# Reading a nanobody interface with a DUF7079 protein

The target is a DUF7079 domain-containing protein from Hymenobacter sp.: MKATELARRQPVWLALSEFYLDTELQPADFRRIQTVFDQSSYSAQEIRQIDYEEVGPVLVGNLLSMAGEWAGFDEAAVLAAVSKQAAKNVKIRTRFPIRWLWQRGIDYFNEDYFRRVFAS

The starting nanobody is: QVQLQESGGGLVQAGDSLRLSCTTSGSTSSIKGMGWFRQAPGEEREFGASIIPGISTLYADSVKGRFTISRDNAKNTVYLQMNSLKAEDTAVYYCAAKDRGVGYAASSYKYWGQGTQVTVSS

Co-folded model of the target and the binder:
Amino acid sequence: MKATELARRQPVWLALSEFYLDTELQPADFRRIQTVFDQSSYSAQEIRQIDYEEVGPVLVGNLLSMAGEWAGFDEAAVLAAVSKQAAKNVKIRTRFPIRWLWQRGIDYFNEDYFRRVFAS
Amino acid sequence: QVQLQESGGGLVQAGDSLRLSCTTSGSTSSIKGMGWFRQAPGEEREFGASIIPGISTLYADSVKGRFTISRDNAKNTVYLQMNSLKAEDTAVYYCAAKDRGVGYAASSYKYWGQGTQVTVSS
Repeated sequence: MKATELARRQPVWLALSEFYLDTELQPADFRRIQTVFDQSSYSAQEIRQIDYEEVGPVLVGNLLSMAGEWAGFDEAAVLAAVSKQAAKNVKIRTRFPIRWLWQRGIDYFNEDYFRRVFAS
Repeated sequence: QVQLQESGGGLVQAGDSLRLSCTTSGSTSSIKGMGWFRQAPGEEREFGASIIPGISTLYADSVKGRFTISRDNAKNTVYLQMNSLKAEDTAVYYCAAKDRGVGYAASSYKYWGQGTQVTVSS
């Protein structure tokens, strides 16, 4: 991934990671996340694909999610792990049954937050 | 309102297996994950295992390879299969449910059952 593309992607990775925190996001958080998504110029569909393929796989079922419910994730650790996952993703999308079930699980988990970010 | 009911606890011998069940009722559509915790006398409640259905399972190091968490969506039931039980597994086992996040700290769980006693004699 080129440096300019990485710089565009990293704020989106961090914003998406907040969906996996144990603490409740407040209205101000959703407005801030919406601004991050808007400024990225990624479409809603692209942001969902970034969640499915890059952020979700790192944060779900990983010890990183144990950092604490209010303190957030270590940003450097999130960026490093998600960057490594993104480098792999060219090959993952060929595994239809697993990929489809994965996307359904992520949708069930995050759909309320996406609705609240995009509703305003 | 989510209600959790554990069952399947009891007295067993070291080396035996036991299967705990946790049935959920009420507003179950809000549940994003479930877990099993345990508390020995005089100890703090500790994490055992968790499941985010369709996504992941996690285990404490002390139970990895011996315990398996699983879910039957049709029955709104989460199971903990406990194999190769040891005296140190003696505890009250609690089922818990959460409505957000991927952490496994007890503080991240919103709903709790009343517990089921597991006693492992040597």

The site has a hydrophobic, helical part, including target Val60, Trp102, Ile106, Tyr108 and Phe109, and loops carrying the acidic target residues Asp22, Glu24 and Glu69. Initially, the binder's CDR1 hydrogen-bonds to target Tyr108, CDR2 rests on the hydrophobic patch, and CDR3 spans that patch and the acidic loops.

All structures and outcomes here reflect a prediction model's view, not lab measurements. Numbering is sequential along each chain, with no antibody scheme, and residues are the binder's unless marked as the target's. Each trial modifies the best design so far, called the template, and is compared with it.

## The target's loops and the patch edge

Trial 1 makes Leu58→Asn in CDR2 and Tyr104→Thr in CDR3. For this variant, we'd expect stronger binding than the starting design's. Leu58 only grazes target Asn62, and Asn58 has no steady partner. Tyr104 lies against target Met66, whereas threonine just brushes target Met66, Ala67 and Gly68. These lighter contacts don't explain the gain. Both swaps enter the template.

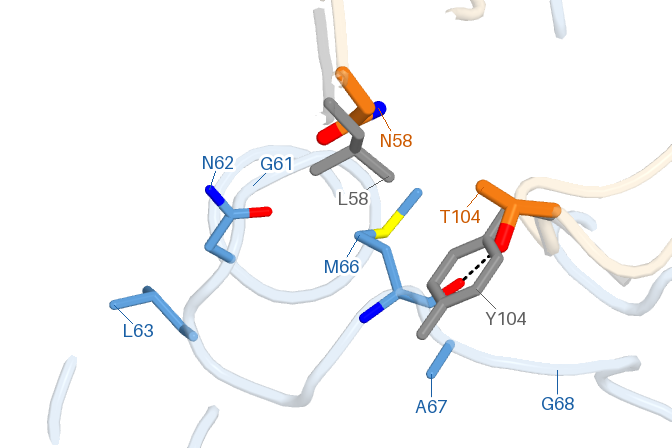
Tyr104→Thr and Leu58→Asn, with old side chains gray, new ones orange, and target residues including Asn62 and Met66 blue. Throughout, dashed lines are the polar contacts of just the one model drawn; the description keeps to bonds found in a majority of the models.

Trial 2 gives CDR3 Arg100→Ser and Ser108→Phe, and the complex is predicted to be far less stable. Arg100 lies along target Asp22, Thr23 and Glu24, forming a salt bridge with the last, while Ser108 sits against target Asp22. The variant cannot be placed reliably. Serine may cover too little of the loop, or phenylalanine may crowd it.

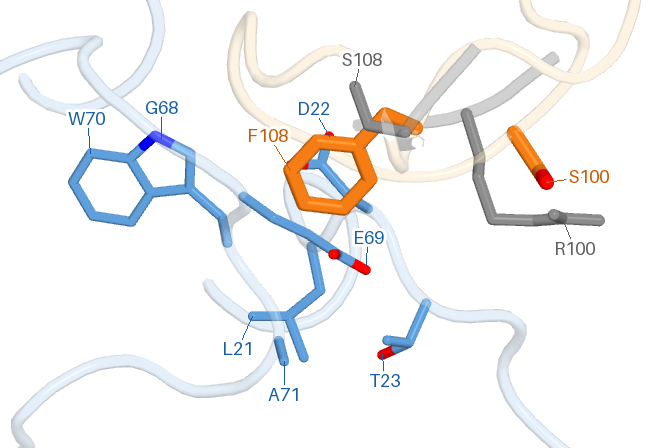
Arg100→Ser and Ser108→Phe, overlaid on the template's pose near target Asp22, Thr23 and Glu69.

Trial 3 tries Ser56→Val and Ala105→Gly. The model says the interface stays about as strong. Valine settles against target Val60, which serine hardly reaches, while glycine gives up alanine's packing against target Gly68 and Glu69. A gain and a loss may cancel, or neither may matter much. The template stays.

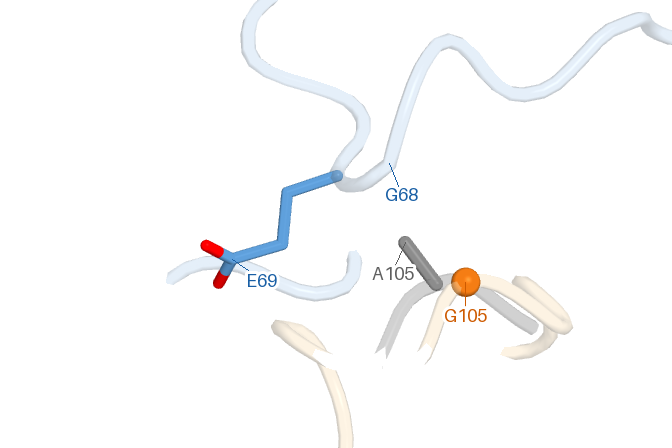
Ala105→Gly beside target Gly68 and Glu69.

## Where CDR2 and CDR3 approach the helices

Trial 4 introduces Gly54→Leu and Gly101→Ile. Scoring suggests much poorer predicted binding. Gly54 skims target Leu101, Trp102 and Gly105, and Gly101 shares a backbone hydrogen bond with target Leu21. No dependable arrangement emerges for the variant. Glycine permits close approaches and unusual backbone angles, which either position might need.

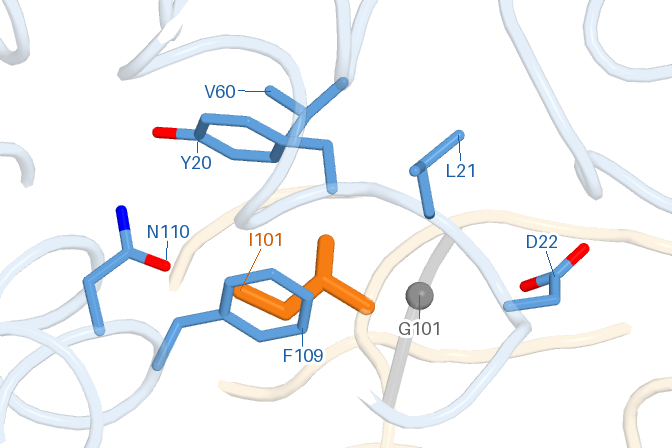
Gly101→Ile, overlaid on the template's pose near target Tyr20, Leu21 and Phe109.

Trial 5 combines Ile55→Tyr, Ser56→Trp, Lys98→Asn and Arg100→Lys. For predicted binding, the set is very harmful. In the template, Ile55 nestles among target Val60, Trp102, Gly105, Ile106 and Phe109, with Ser56 at the edge. Lys98 and Arg100 form salt bridges with target Asp22 and Glu24, respectively. The variant's placement is uncertain, so oversized aromatics and lost charge pairing both remain plausible causes.

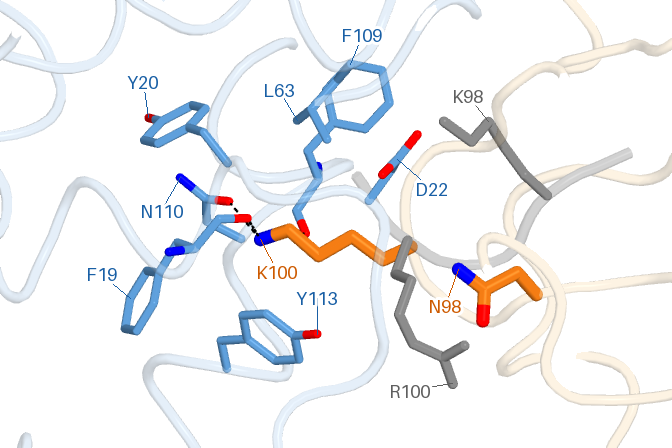
Arg100→Lys and Lys98→Asn with target Tyr20, Asp22, Phe109 and Tyr113.

Trial 6 makes Ser29→Thr and Gly54→Met, and we'd expect far weaker binding than the template's. Ser29, in CDR1, only brushes target Tyr108 here, and the variant has no trustworthy contacts to compare. As in trial 4, a large side chain replaces Gly54, hinting at limited room beside target Gly105, though neither trial isolates that position.

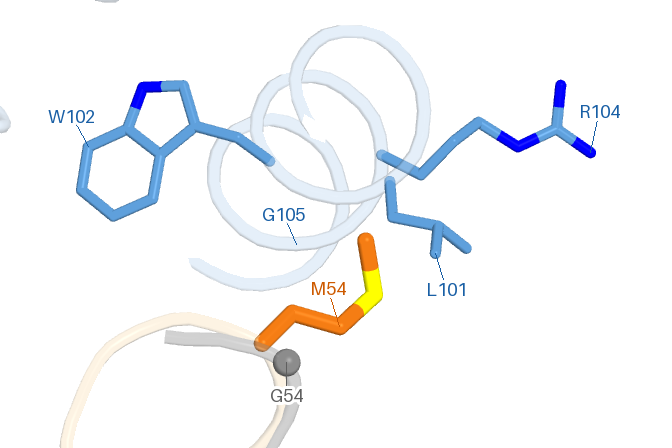
Gly54→Met, overlaid on the template's pose near target Leu101, Trp102 and Gly105.

## The hydrophobic patch and target Asp22

In trial 7 the binder acquires Pro53→Phe and Val102→Ile, and the complex is predicted to be more stable. Proline scarcely reaches target Gly105, whereas phenylalanine rests against target Tyr108. Ile102 keeps valine's backbone hydrogen bonds to target Tyr20 and Asp22 and its packing against target Tyr20 and Phe109, and also reaches target Leu59 and Leu64. Either swap could help by burying more nonpolar surface. Both join the template.

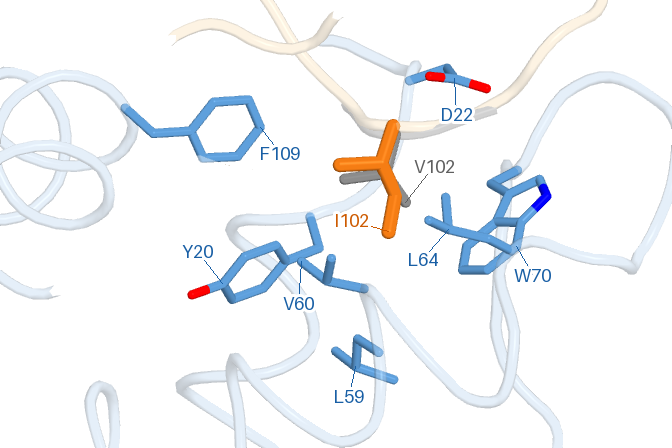
Val102→Ile among target Tyr20, Leu59, Leu64 and Phe109.

Trial 8 pairs Phe53→Leu with Gly103→Ala. The model says this greatly weakens the interface. The ring lying against target Tyr108 is gone, and a methyl group appears where Gly103's backbone hydrogen-bonds to target Asp22. Even that small addition might disturb a tight approach, but there is no convincing structure in which to check.

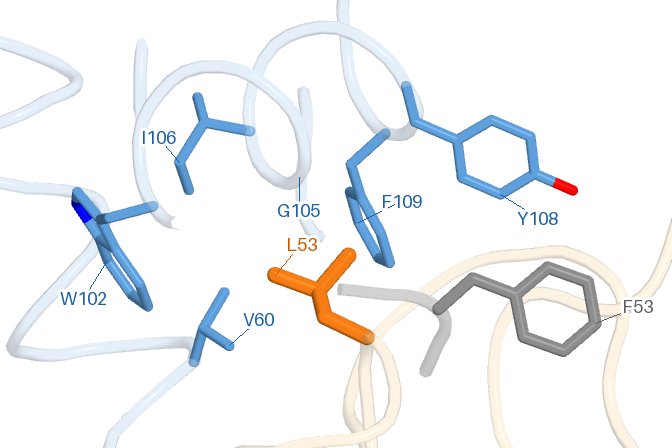
Phe53→Leu near target Gly105, Tyr108 and Phe109.

Trial 9 makes Thr28→Ile and Ile55→Val. Scoring suggests essentially unchanged predicted binding. Either residue at position 28 merely grazes target Tyr108. Val55 loses touch with target Phe109 but retains target Val60, Trp102, Gly105 and Ile106, so a slightly shorter aliphatic side chain seems adequate. Neither swap is kept.

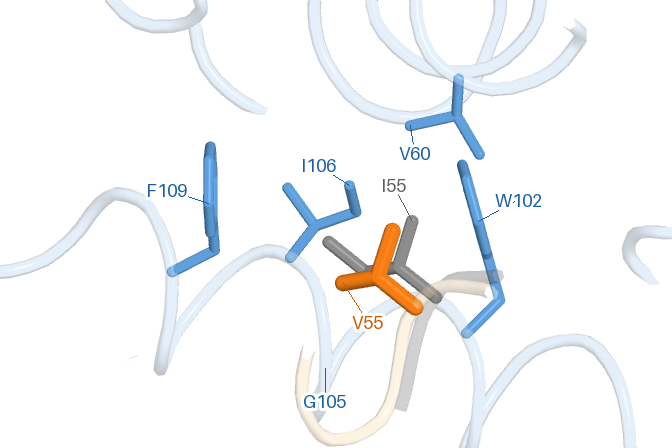
Ile55→Val among target Val60, Trp102, Ile106 and Phe109.

## CDR3 between the acidic loops

Trial 10 brings Asp99→Asn and Thr104→Tyr. For modelled binding, the pair is very damaging. Asp99 has no steady partner, while asparagine brushes target Glu24. Tyrosine trades threonine's light contacts for packing against target Ser65 and a hydrogen bond to its backbone. However, the binder shifts, and Arg100 loses its packing against target Asp22 and Thr23 and its salt bridge to target Glu24. The new contacts apparently come at the expense of the wider fit.

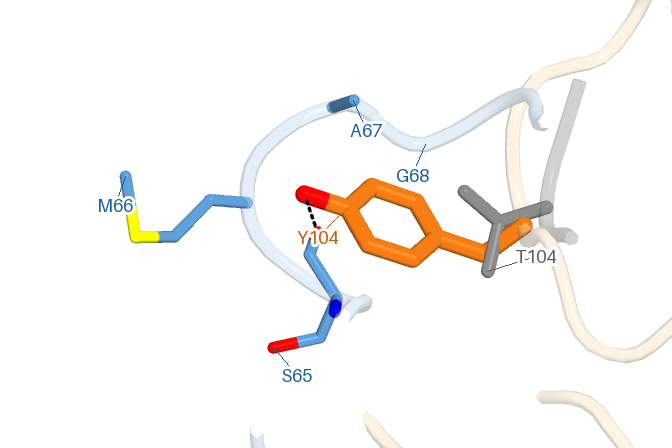
Thr104→Tyr beside target Ser65, Met66, Ala67 and Gly68.

Trial 11 is Ile102→Ala with Gly103→Ser, for which we'd expect much weaker binding than the template's. Both original residues hydrogen-bond to target Asp22 through their backbones, and the variant finds no reliable placement. Alanine probably cannot replace isoleucine's reach to target Leu59, Leu64 and Phe109, while serine may crowd the neighbouring backbone.

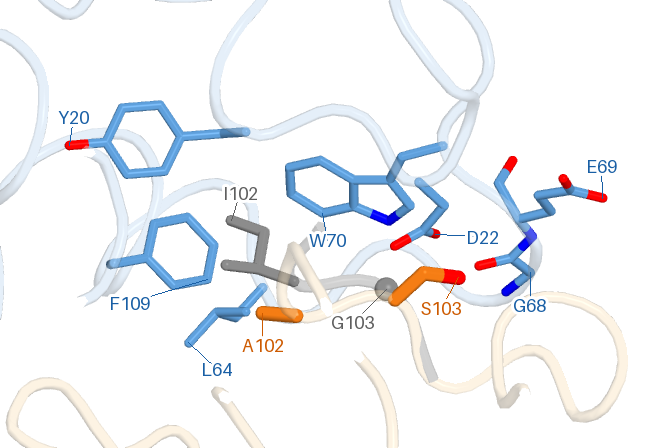
Ile102→Ala and Gly103→Ser, overlaid on the template's pose near target Asp22, Leu64 and Phe109.

## Around target Tyr108 and Val60

Trial 12 introduces Phe53→Pro, Ile55→Leu, Asn58→Leu and Ala105→Ser, and the complex is expected to be less stable. Leu55 and Ser105 keep their predecessors' partners, and position 58 moves a glancing contact from target Leu64 to target Asn62. Position 53 and Lys32 both stop packing against target Tyr108, and Ile102 loses target Leu64. That thinner coverage may explain the decline, though no single swap can be blamed.

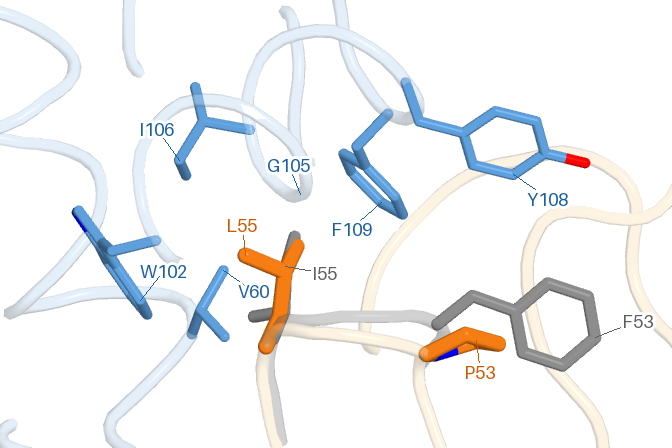
Ile55→Leu and Phe53→Pro near target Val60, Trp102, Tyr108 and Phe109.

Trial 13 combines Ser29→Thr, Phe53→Met, Gly101→Phe and Ala105→Pro. The model says the interface weakens sharply. The template uses Ser29 and Phe53 at target Tyr108, Gly101 at target Leu21, and Ala105 at target Gly68 and Glu69. Where their replacements sit is unresolved. Bulk at position 101 is again a suspect, but proline could also distort CDR3.

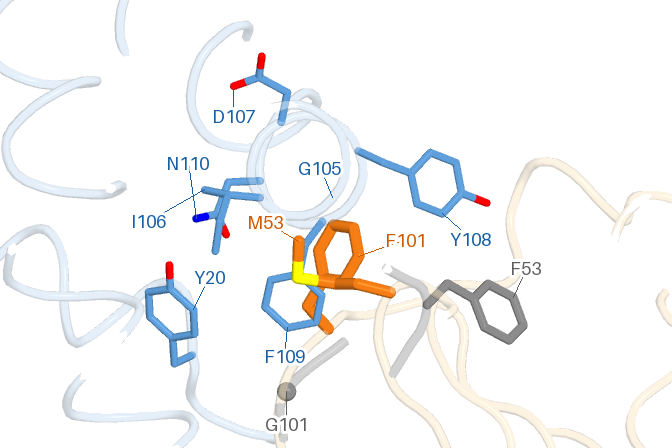
Gly101→Phe and Phe53→Met, overlaid on the template's pose near target Tyr20, Tyr108 and Phe109.

Trial 14 makes Phe53→Gln and Gly103→Leu. Scoring points to far poorer predicted binding. Glutamine offers target Tyr108 a polar group in place of a ring, and leucine adds bulk where the backbone meets target Asp22. As with alanine and serine at position 103, no credible complex emerges, which suggests a need for glycine despite the accompanying swaps.

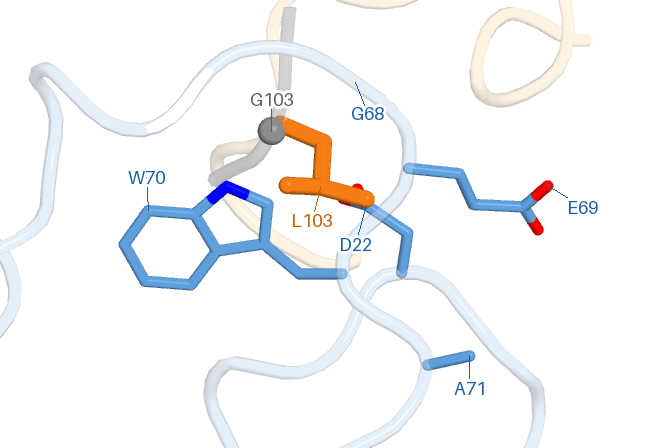
Gly103→Leu, overlaid on the template's pose near target Asp22, Glu69 and Trp70.

Trial 15 pairs Ile55→Ser with Ser56→Ile. For predicted binding, this is very harmful. Ser55 holds none of isoleucine's partners, although Ile56 now leans on target Val60. Phe53 leaves target Tyr108 for target Val60, Trp102 and Gly105, and Ile52 loses target Phe109. The ring seems to move onto the vacated patch, and shifting the hydrophobic residue one place along apparently fails to compensate.

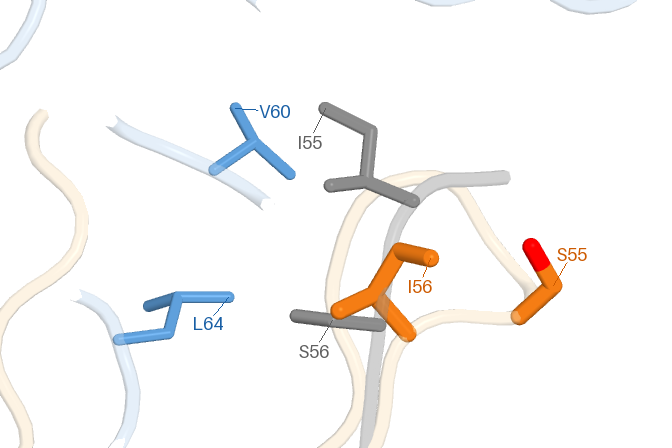
Ile55→Ser and Ser56→Ile near target Val60 and Leu64, with the old binder laid onto the new pose.

## Target Leu64 and the Asp22 loop

Trial 16 makes Ile55→Leu, Ser56→Gly, Asp99→Thr and Arg100→Phe. We'd expect stronger binding than the template's. Leu55 covers the same patch as isoleucine, Gly56 still grazes target Leu64 but no longer target Val60, and position 99 remains without a steady partner. Phe100 lies along target Asp22, Thr23 and Glu24 as arginine does, so the salt bridge appears dispensable in this combination.

Elsewhere, Asn58 now presses against target Leu64 and hydrogen-bonds to the backbone of target Met66. Ile102 gains target Val60 but loses its packing and hydrogen bond with target Tyr20, and Lys32 stops packing against target Tyr108. The benefit may come from this overall resettling. All four swaps enter the template.

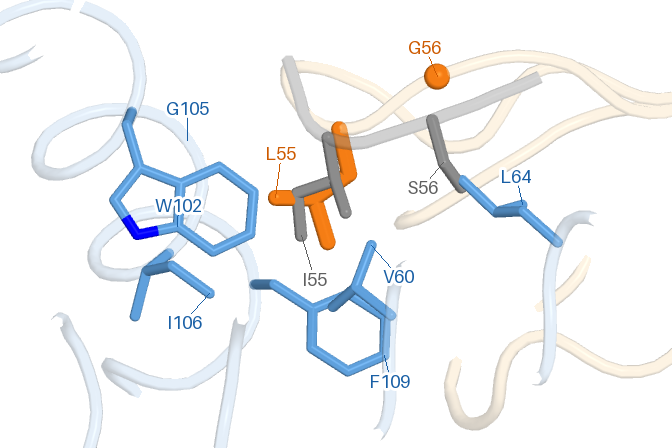
Ile55→Leu and Ser56→Gly near target Val60, Leu64, Trp102 and Phe109.

In trial 17 the binder acquires Gly56→Ser, Asn58→Tyr, Phe100→Arg and Ala106→Glu, and the complex is predicted to be much less stable. Ser56 brushes target Val60, and position 106 has no steady contact either way. Tyr58 hydrogen-bonds to the target backbone at Val60, replacing asparagine's bonds to target Leu64 and Met66. Arg100 still touches target Glu24 but turns toward target Phe19, Phe109 and Tyr113.

Meanwhile, Ile102 exchanges target Val60 and Leu63 for target Leu59, and Thr104 loses target Ala67. Earlier templates accommodate Ser56 and Arg100, so Tyr58, Glu106 or the combination may drive the disruption.

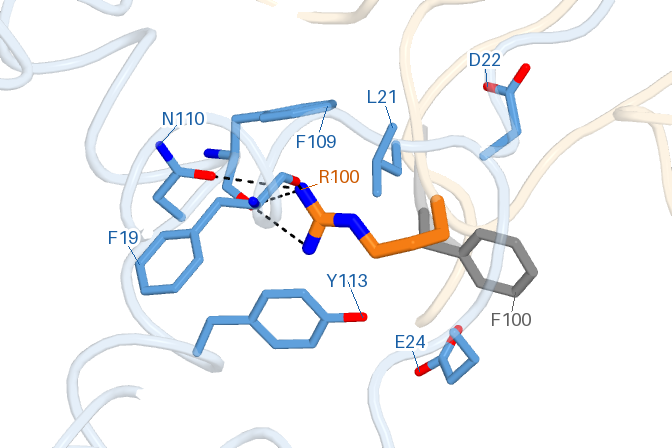
Phe100→Arg among target Phe19, Glu24, Phe109 and Tyr113.

Trial 18 tries Phe100→Asn and Gly103→Asn. The model says they severely weaken the interface. The swaps remove the ring covering the target's Asp22 loop and the glycine bonded to it, and the binder can no longer be placed with confidence. Either could be responsible, though the result matches the other Gly103 replacements.

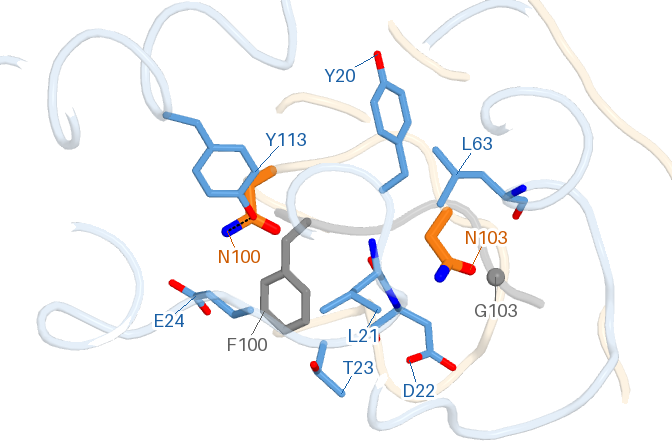
Phe100→Asn and Gly103→Asn near target Asp22, Thr23 and Glu24.

## The whole interface

The best design overall comes from trial 16: QVQLQESGGGLVQAGDSLRLSCTTSGSTSSIKGMGWFRQAPGEEREFGASIIFGLGTNYADSVKGRFTISRDNAKNTVYLQMNSLKAEDTAVYYCAAKTFGIGTAASSYKYWGQGTQVTVSS

It carries Pro53→Phe, Ile55→Leu, Ser56→Gly, Leu58→Asn, Asp99→Thr, Arg100→Phe, Val102→Ile and Tyr104→Thr. Its interface is confidently modelled, and its predicted binding is far better than the starting design's.

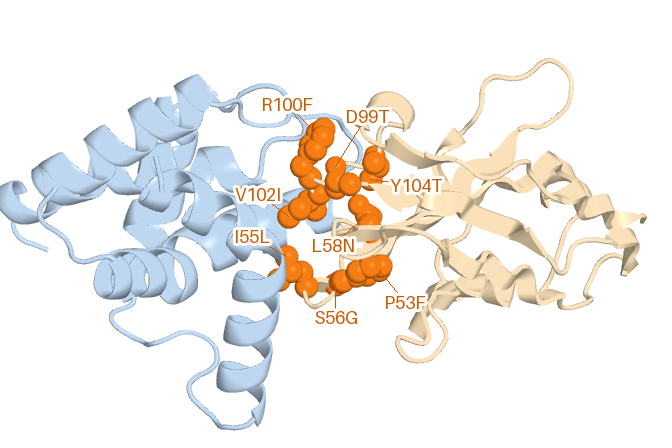
The final complex, with the target pale blue, the binder pale orange, and side chains that differ from the start as orange spheres.

Because swaps always come in groups here, preferences at individual positions are inferences. On the helices, the predictions favor hydrophobic coverage: Phe53 against target Tyr108, leucine, isoleucine or valine at position 55 beside target Val60 and Trp102, and Ile102 against target Val60, Leu63, Leu64 and Phe109. Ile31, Lys32 and Ile52 provide support around target Tyr108 and Phe109.

Toward the loops, they favor compact polar residues that can hydrogen-bond to the target backbone: Asn58 at target Leu64 and Met66, and Thr104 at target Gly68. Position 100 appears to need a side chain large enough to lie along the target's Asp22 loop, with charge optional. The favored design also keeps Lys98 paired with target Asp22 and Ser107 bonded to target Glu69.

The predictions argue against serine at position 55, alanine at 102, and tyrosine at 58 or 104. Most consistently, they favor keeping Gly54, Gly101 and Gly103, since every variant that replaces one of them lacks a reliable modelled fit.